# A nanobody against a nucleoside triphosphate pyrophosphatase

The surface this nanobody covers centres on a helix near the N-terminus of a nucleoside triphosphate pyrophosphatase from Pseudomonadota. It takes in the loop before the helix, the turn and strand after it, and several charged residues from more distant parts of the chain.

Target sequence: MHKKLYLASNSPRRWALLQNLGLALLPLASEIDETAHANEMAQDYCSRIAREKNQAAQAVRIRQNLAEYPILTADIMVSIDGEILGKPSHQQQAVEMLKKLSGRTHQVYTAVCVSANQQLFECIHSSEVTFKRLSEAEIYAYIATGEPMDKAGAYGIQALGGIFIQHLAGSFTGVMGLPIFETVALLKKVNIEVLPS

Starting nanobody: QVQLQESGGGLVQPGGSLRLSCAASGGTFETIQMSWVRQAPGEGREWVSSIAWLGGRTFYADSVKGRFTIARDNVKNTLYLLMDSLKSDDTAVYYCAKLVIIGDDDMEQHWGQGTQVTVSS

The two are predicted to dock like this:
Amino acid sequence: MHKKLYLASNSPRRWALLQNLGLALLPLASEIDETAHANEMAQDYCSRIAREKNQAAQAVRIRQNLAEYPILTADIMVSIDGEILGKPSHQQQAVEMLKKLSGRTHQVYTAVCVSANQQLFECIHSSEVTFKRLSEAEIYAYIATGEPMDKAGAYGIQALGGIFIQHLAGSFTGVMGLPIFETVALLKKVNIEVLPS
Amino acid sequence: QVQLQESGGGLVQPGGSLRLSCAASGGTFETIQMSWVRQAPGEGREWVSSIAWLGGRTFYADSVKGRFTIARDNVKNTLYLLMDSLKSDDTAVYYCAKLVIIGDDDMEQHWGQGTQVTVSS
């Protein structure tokens, strides 16, 4: 039964999602320069970062002489009007991001890479998220919880930020940080079966 | 600062049993998982078992499945490895490892000093 992989991600949400699938996860570093290239589109940027994280993690595994298991990396981008919304650096930036999302539909891209046996498999998923109109009072109350500060776009769908989401077209788990349907498809290509028959 | 102290190792005959303990102290960071990893003489480290902190789901290496049980006591902040039907191949130093979140999407793995298990007739 091949249910072991390196998860080269510091995202607690990705760890929880994969552990809930019954996968034994081993940590692996994947630090890279995440600077966007000039005029890079959100989808291309997201895919490139996930791929570069995977390449960096492969180098770490080899350098540290660690056992060979498949390596999973991922990246997520929140985009509206062609602008990428990262993690807010301070509260006023979170206010600006939430005002920008208020009453509108934005895109969330999530890229996944899985490597094994010198092969790399990858995918990207796109979701559309529609916010209700937010009052300033709601925005400040939400920011006061602290939830926005470590999340792209200043919100999280799986907790308090979920109260703002009027409609989702796409992958709930993708918006959380890892699209499970697409991820399981990639894992099958490296002989990891989540639901064996 | 997270500190891990293993205990419970020793010499045991094949077919015997041991219970390893890992007392965790220090640190205020959220725990993602705890694990047991072993290293036999002249070998690399081998993952043995893990427990996901949220939900408590357990995982085992094929070499120990059905013989070893990982368990935790959140009140005592202690991780256990219950080892039954021990074989000579189980001889190793057993390490406790704790994976924690240390800020904005950053994680750190902490290791204990290890406890020796020797299975010999």

Residues are numbered sequentially along each chain, without an antibody numbering scheme. All structures and outcomes here are computational predictions, not measurements.

At the outset, the binder's CDR1 lies against the helix, CDR2 and nearby framework residues cover the turn and strand, and CDR3 reaches the loops. Every mutation is in the binder, and each step starts from the best design so far and is compared with it.

## Step 1: Glutamine 33 to methionine, arginine 57 to tryptophan, phenylalanine 59 to valine, aspartate 106 to alanine

With these four mutations installed, the nanobody is predicted to be a far inferior binder. Originally, Gln33 hydrogen-bonds to the target's Gln19 and Leu25 backbone, and Asp106 to its Asn10. Arg57 rests on target Gly22, while Phe59 spans Gly22, Leu23 and Ala24.

The variant cannot be placed reliably on the target. Removing polar partners while shrinking an aromatic contact may be responsible, but no one mutation can be blamed. The starting design stays.

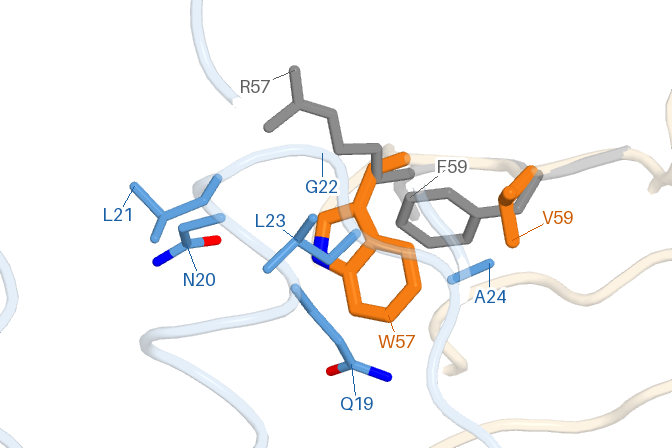
Phenylalanine 59 to valine and arginine 57 to tryptophan, with the variant laid onto the earlier pose, old side chains in gray, new ones in orange and target residues Gln19 to Ala24 in blue. These views use one predicted model apiece and draw its polar contacts as dashes; some don't hold up in repeat predictions, and the text doesn't count them.

## Step 2: Glycine 55 to asparagine

Set against the starting design, the asparagine variant shows far superior predicted binding. Gly55, in CDR2, has no persistent contact, whereas Asn55 grazes the target's Gln19 and Asn20. Elsewhere, the binder's Ile32 gains a backbone hydrogen bond to target Gln19, its Gln33 loses a bond to that same residue, and its Met107 picks up target Pro12.

So light a touch does not explain so large a gain. One possibility is that replacing a flexible glycine steadies the loop. Asn55 is carried forward.

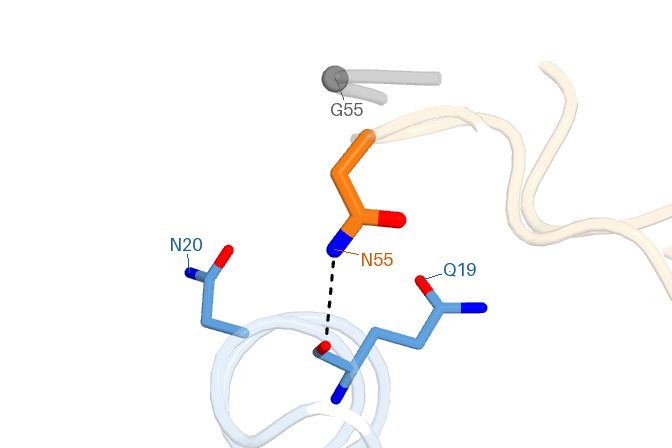
Glycine 55 to asparagine, beside the target's Gln19 and Asn20.

## Step 3: Methionine 107 to threonine

The modelled outcome of this mutation is essentially no change in engagement of the target. Met107 lies against the target's Asn10, Pro12 and Trp15. The shorter threonine gives up Trp15 but hydrogen-bonds to Asn10, including backbone to backbone, and the binder's Arg57 loses contact with target Gly22. Polar gains appear to offset lost packing, and methionine stays.

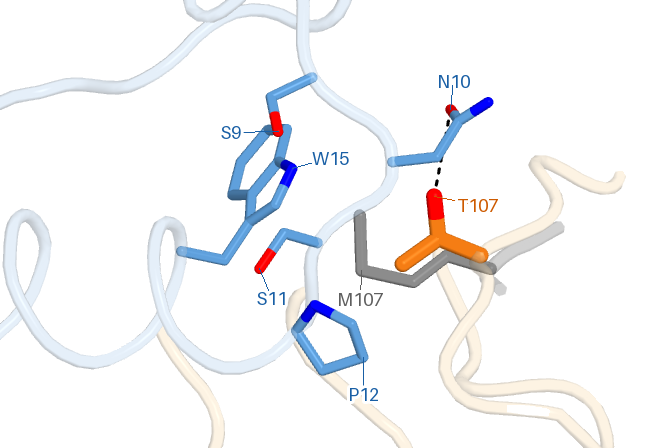
Methionine 107 to threonine, near the target's Asn10, Pro12 and Trp15.

## Step 4: Alanine 52 to proline, leucine 54 to isoleucine, isoleucine 101 to proline, methionine 107 to threonine

In sum, these mutations are a predicted improvement. Pro52 keeps alanine's contact with target Gln19, and Pro101 keeps isoleucine's with target Pro12. Ile54 settles against the target's Ala16 and Gln19, which leucine only brushes, and Thr107 again trades target Trp15 for hydrogen bonds to Asn10. The binder's Ile32 also gains packing against target Pro12, and its Asp104 a backbone hydrogen bond to target Asp150.

Prolines and β-branched residues restrict the backbone and may hold the loops in a fitting shape, although the credit cannot be divided. All four mutations join Asn55 in the best design so far.

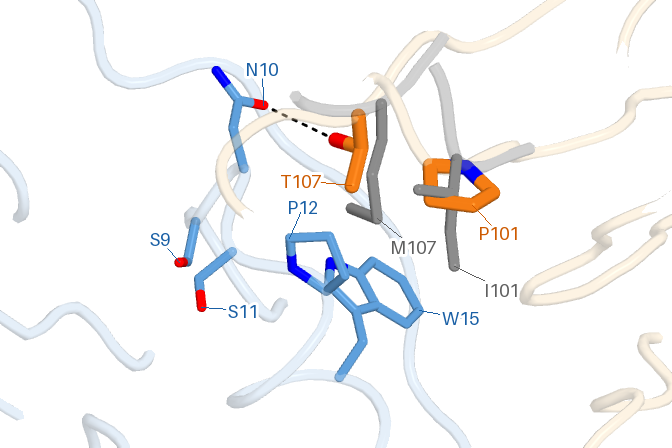
Methionine 107 to threonine and isoleucine 101 to proline, with the target's Asn10, Pro12 and Trp15.

## Step 5: Phenylalanine 59 to leucine

The binding prediction for leucine at this CDR2 position is a loss. The phenyl ring covers the target's Gly22, Leu23 and Ala24, but leucine reaches only Ala24. Glycine leaves its backbone exposed, and a flat ring probably covers that surface better than a branched chain does. A new contact between binder Ile54 and target Asn20 does not compensate, so Phe59 stays.

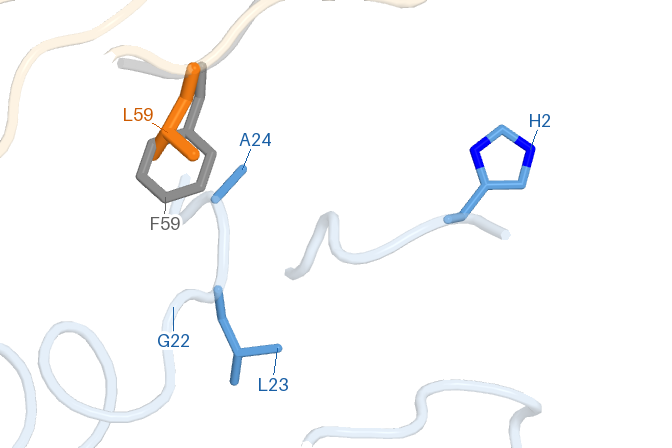
Phenylalanine 59 to leucine, by the target's Gly22, Leu23 and Ala24.

## Step 6: Asparagine 55 to glycine, proline 101 to isoleucine, aspartate 106 to serine, threonine 107 to phenylalanine

As a result of these mutations, predicted affinity decreases sharply. In the best design so far, Asn55 hydrogen-bonds to the backbone of target Gln19, Pro101 meets target Pro12, and Asp106 and Thr107 both bond to target Asn10.

No dependable bound arrangement emerges, and the variant is dropped. Undoing the favorable mutation at position 55 is a plausible contributor, though it is not isolated here.

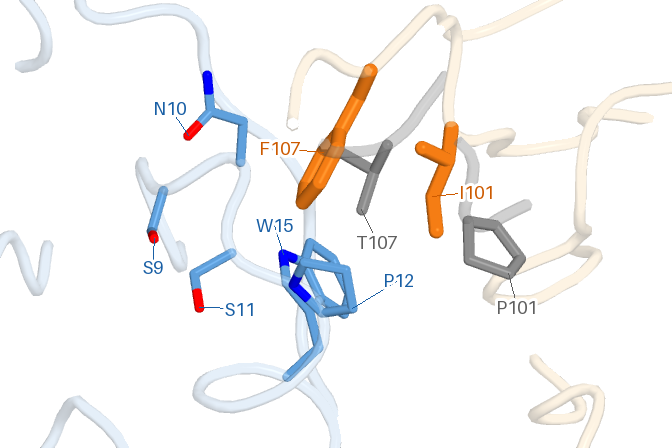
Threonine 107 to phenylalanine and proline 101 to isoleucine, with the target's Asn10, Pro12 and Trp15.

## Step 7: Tryptophan 53 to glycine, isoleucine 102 to valine, threonine 107 to isoleucine, glutamine 109 to leucine

With this set in place, the nanobody is expected to bind far more poorly. Beforehand, Trp53 and Ile102 make no lasting target contact, and Gln109 only skims target Pro27. Thr107 is the one closely engaged, and isoleucine lacks its hydroxyl for bonding to target Asn10.

The variant's placement is too uncertain to reveal new contacts. Exchanging a bulky tryptophan for glycine could also loosen CDR2 from within. None of the mutations is kept.

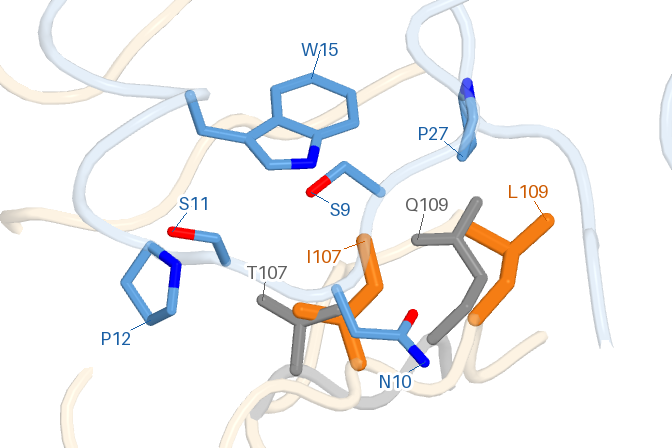
Threonine 107 to isoleucine and glutamine 109 to leucine, with the variant laid onto the earlier pose near the target's Asn10, Pro12, Trp15 and Pro27.

## Step 8: Aspartate 104 to glutamate, aspartate 106 to glutamine, threonine 107 to leucine, glutamine 109 to tyrosine

Compared with the best design so far, this variant has far inferior computed binding. Asp104 forms salt bridges with the target's Arg13 and Lys151, but Glu104, despite its identical charge, merely brushes Lys87 and Asp150. Gln106 and Leu107 give up the hydrogen bonds to target Asn10.

Leu107 does reach target Trp15, and Tyr109 rests on target Pro27. The added packing apparently cannot replace CDR3's polar network, and the set is discarded.

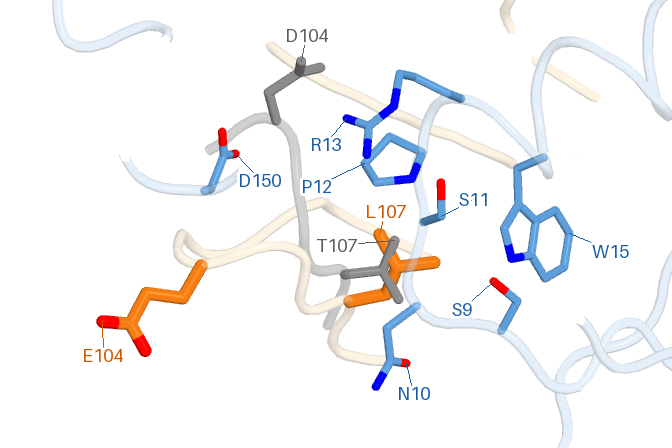
Threonine 107 to leucine and aspartate 104 to glutamate, with the target's Asn10, Pro12, Arg13, Trp15 and Asp150.

## Step 9: Aspartate 105 to asparagine

The predicted effect of this mutation on target engagement is negligible. Asp105 forms a salt bridge with target Lys87 while lying against the similarly charged Asp150. Neutral Asn105 loses the bridge but hydrogen-bonds to the target's Arg13 and Asp150, and the binder's Asp106 loses its bond to target Asn10. The exchanges seem to cancel, and Asp105 stays.

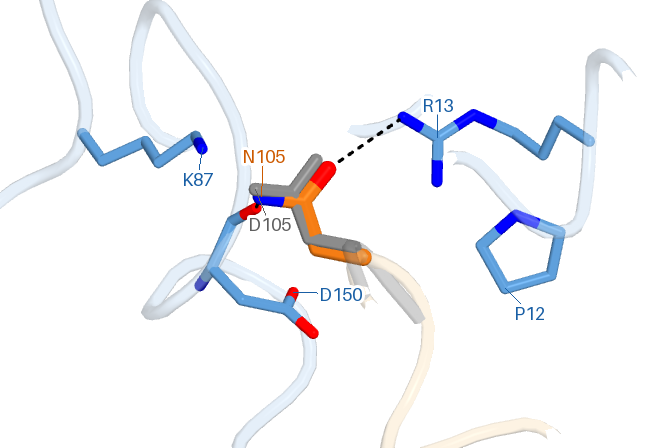
Aspartate 105 to asparagine, among the target's Arg13, Lys87 and Asp150.

## Step 10: Phenylalanine 59 to methionine

Methionine at this position amounts to a predicted setback. Like leucine, it keeps target Ala24 but uncovers Gly22 and Leu23. Binder Ile54 gains contact with target Asn20, and binder Asp105 a backbone hydrogen bond to target Asp150, without making up the difference. Two non-aromatic replacements now point to the ring's shape mattering beyond its hydrophobicity. Phe59 is retained.

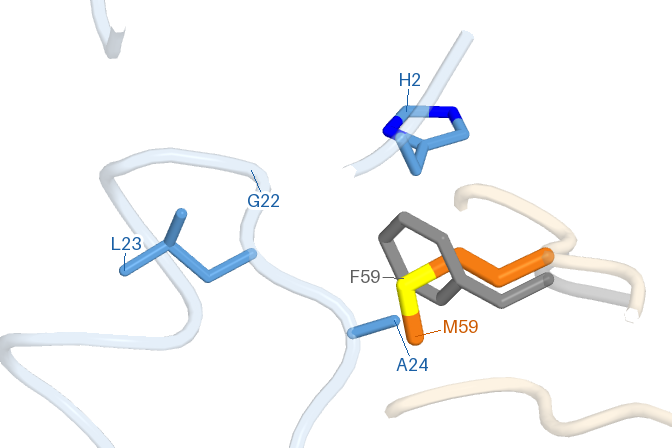
Phenylalanine 59 to methionine, by the target's Gly22, Leu23 and Ala24.

## Step 11: Threonine 107 to phenylalanine

The binding prediction for phenylalanine here is about unchanged. Phe107 keeps packing and a backbone hydrogen bond with target Asn10 and reaches Trp15, but gives up threonine's other bonding and its contact with Pro12. The binder's Pro101 and Asp105 also lose packing against target Pro12 and Lys87, respectively.

This position seems to accept either polar or hydrophobic contacts, so Phe107 alone is unlikely to explain step 6. Threonine stays.

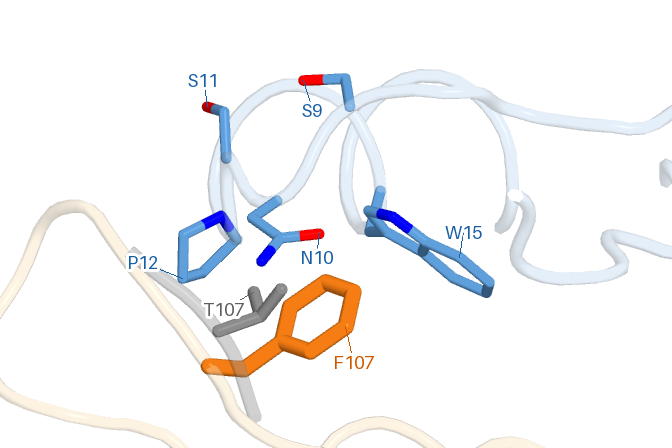
Threonine 107 to phenylalanine, near the target's Asn10, Pro12 and Trp15.

## Step 12: Isoleucine 32 to tyrosine

As a result of this single mutation, predicted affinity falls steeply. Ile32, in CDR1, fits against the target's Pro12 and Trp15 while its backbone bonds to Gln19. With tyrosine, the nanobody finds no convincing position on the target. A longer side chain tipped with a hydroxyl probably suits this nonpolar patch poorly, and isoleucine is kept.

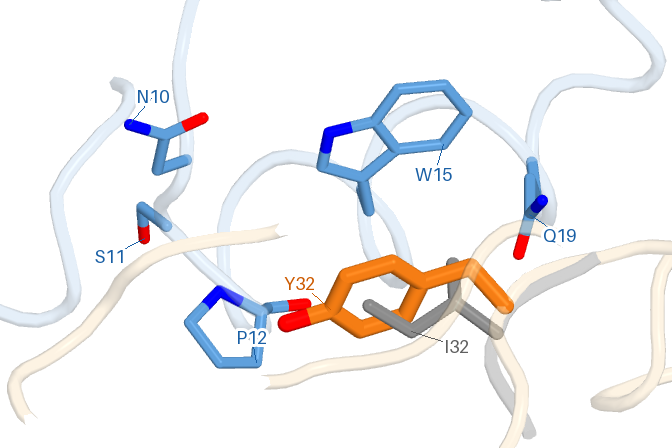
Isoleucine 32 to tyrosine, with the target's Pro12, Trp15 and Gln19.

## Step 13: Arginine 57 to lysine, phenylalanine 59 to asparagine, aspartate 105 to tyrosine, aspartate 106 to tyrosine

Carrying these mutations, the nanobody is modelled as a far weaker binder. Lys57 loses arginine's contact with target Gly22, and Asn59 retains only Ala24. Tyr105 lies against the target's Lys87 and Asp150 but cannot form a salt bridge, while Tyr106 loses the hydrogen bond to target Asn10. The binder's Ile32 also loses its backbone bond to target Gln19. The damage appears spread across the interface, and the set is dropped.

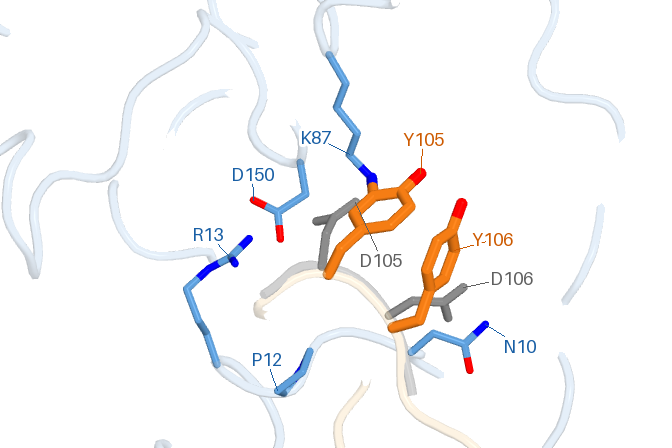
Aspartates 105 and 106 to tyrosine, with the target's Asn10, Arg13, Lys87 and Asp150.

## Step 14: Isoleucine 32 to phenylalanine, arginine 57 to histidine, aspartate 104 to glutamate, aspartate 105 to asparagine

Set against the best design so far, this variant shows much poorer predicted binding. Phe32 preserves isoleucine's contacts, but His57 hardly reaches target Gly22. Glu104 and Asn105 make only glancing contacts, without the salt bridges to the target's Arg13, Lys151 and Lys87. The binder's Ile54 and Pro101 lose their packing too.

Since Asn105 alone is tolerated, the cost probably lies in the other mutations or their combination. None is adopted.

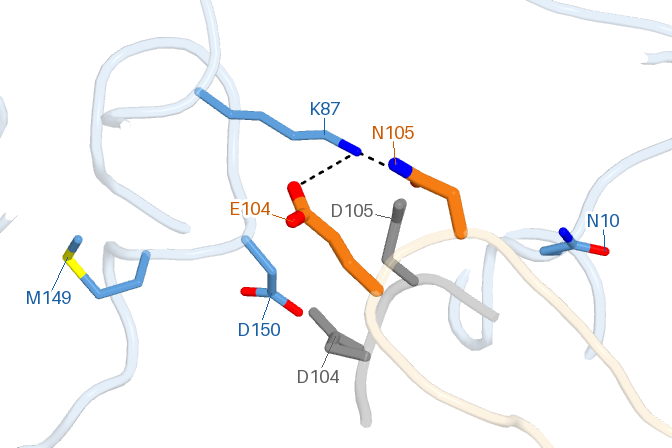
Aspartate 104 to glutamate and aspartate 105 to asparagine, with the old binder laid onto the new pose near the target's Asn10, Lys87 and Asp150.

## Step 15: Proline 52 to serine, arginine 57 to asparagine, leucine 99 to valine, glycine 103 to histidine

The computed outcome of these mutations is a large loss of engagement. Ser52 replaces packing against target Gln19 with a hydrogen bond, Asn57 only skims target Gly22, and Val99 still meets target Trp15. His103, like glycine, makes little contact, but neighboring Asp104 loses its backbone hydrogen bonds to the target's Arg13 and Asp150. Glycine may permit a CDR3 shape that histidine resists, though this is not tested separately. The set is not kept.

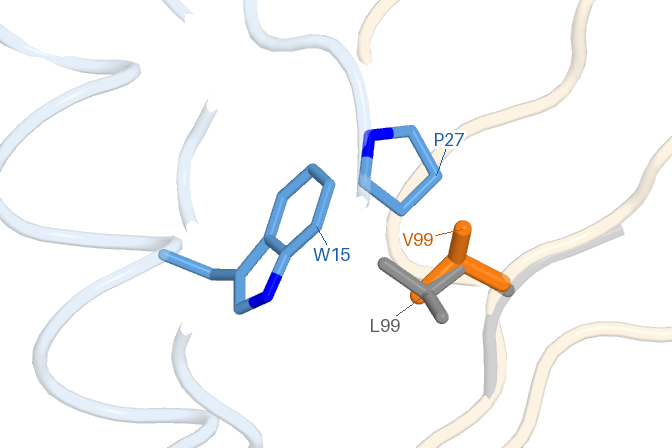
Leucine 99 to valine, with the target's Trp15 and Pro27.

## The resulting design

The best design overall is that of step 4, predicted to bind far better than the start. It combines alanine 52 to proline, leucine 54 to isoleucine, glycine 55 to asparagine, isoleucine 101 to proline and methionine 107 to threonine, and its interface is modelled with confidence.

Final nanobody: QVQLQESGGGLVQPGGSLRLSCAASGGTFETIQMSWVRQAPGEGREWVSSIPWINGRTFYADSVKGRFTIARDNVKNTLYLLMDSLKSDDTAVYYCAKLVPIGDDDTEQHWGQGTQVTVSS

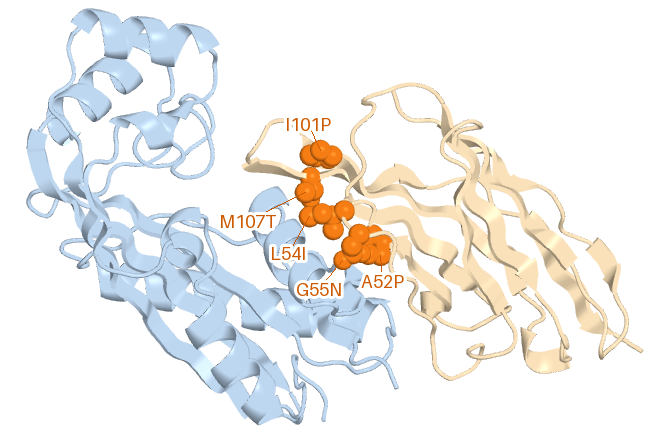
The whole final complex, with the target in pale blue, the binder in pale orange and side chains that differ from the start as orange spheres.

## What this target wants from a binder

Along the helix and turn, the predictions favor compact, nonpolar isoleucine at binder position 32 against target Pro12 and Trp15, asparagine at 55 beside target Gln19, and phenylalanine at 59 across target Gly22 to Ala24. Single mutations support each preference, whereas the binder's Pro52, Ile54 and Pro101 are favored only as part of a group.

In CDR3, the predictions favor short polar side chains, with Asp104 facing the target's Arg13 and Lys151 and Asp106 facing its Asn10, although this evidence comes from combined mutations. Position 105 accepts aspartate or asparagine, and 107 tolerates threonine, methionine or phenylalanine.

The predictions argue against tyrosine at 32, glycine at 55, and leucine or methionine at 59. More tentatively, they disfavor lengthening Asp104, replacing Arg57, or removing several of CDR3's polar contacts at once.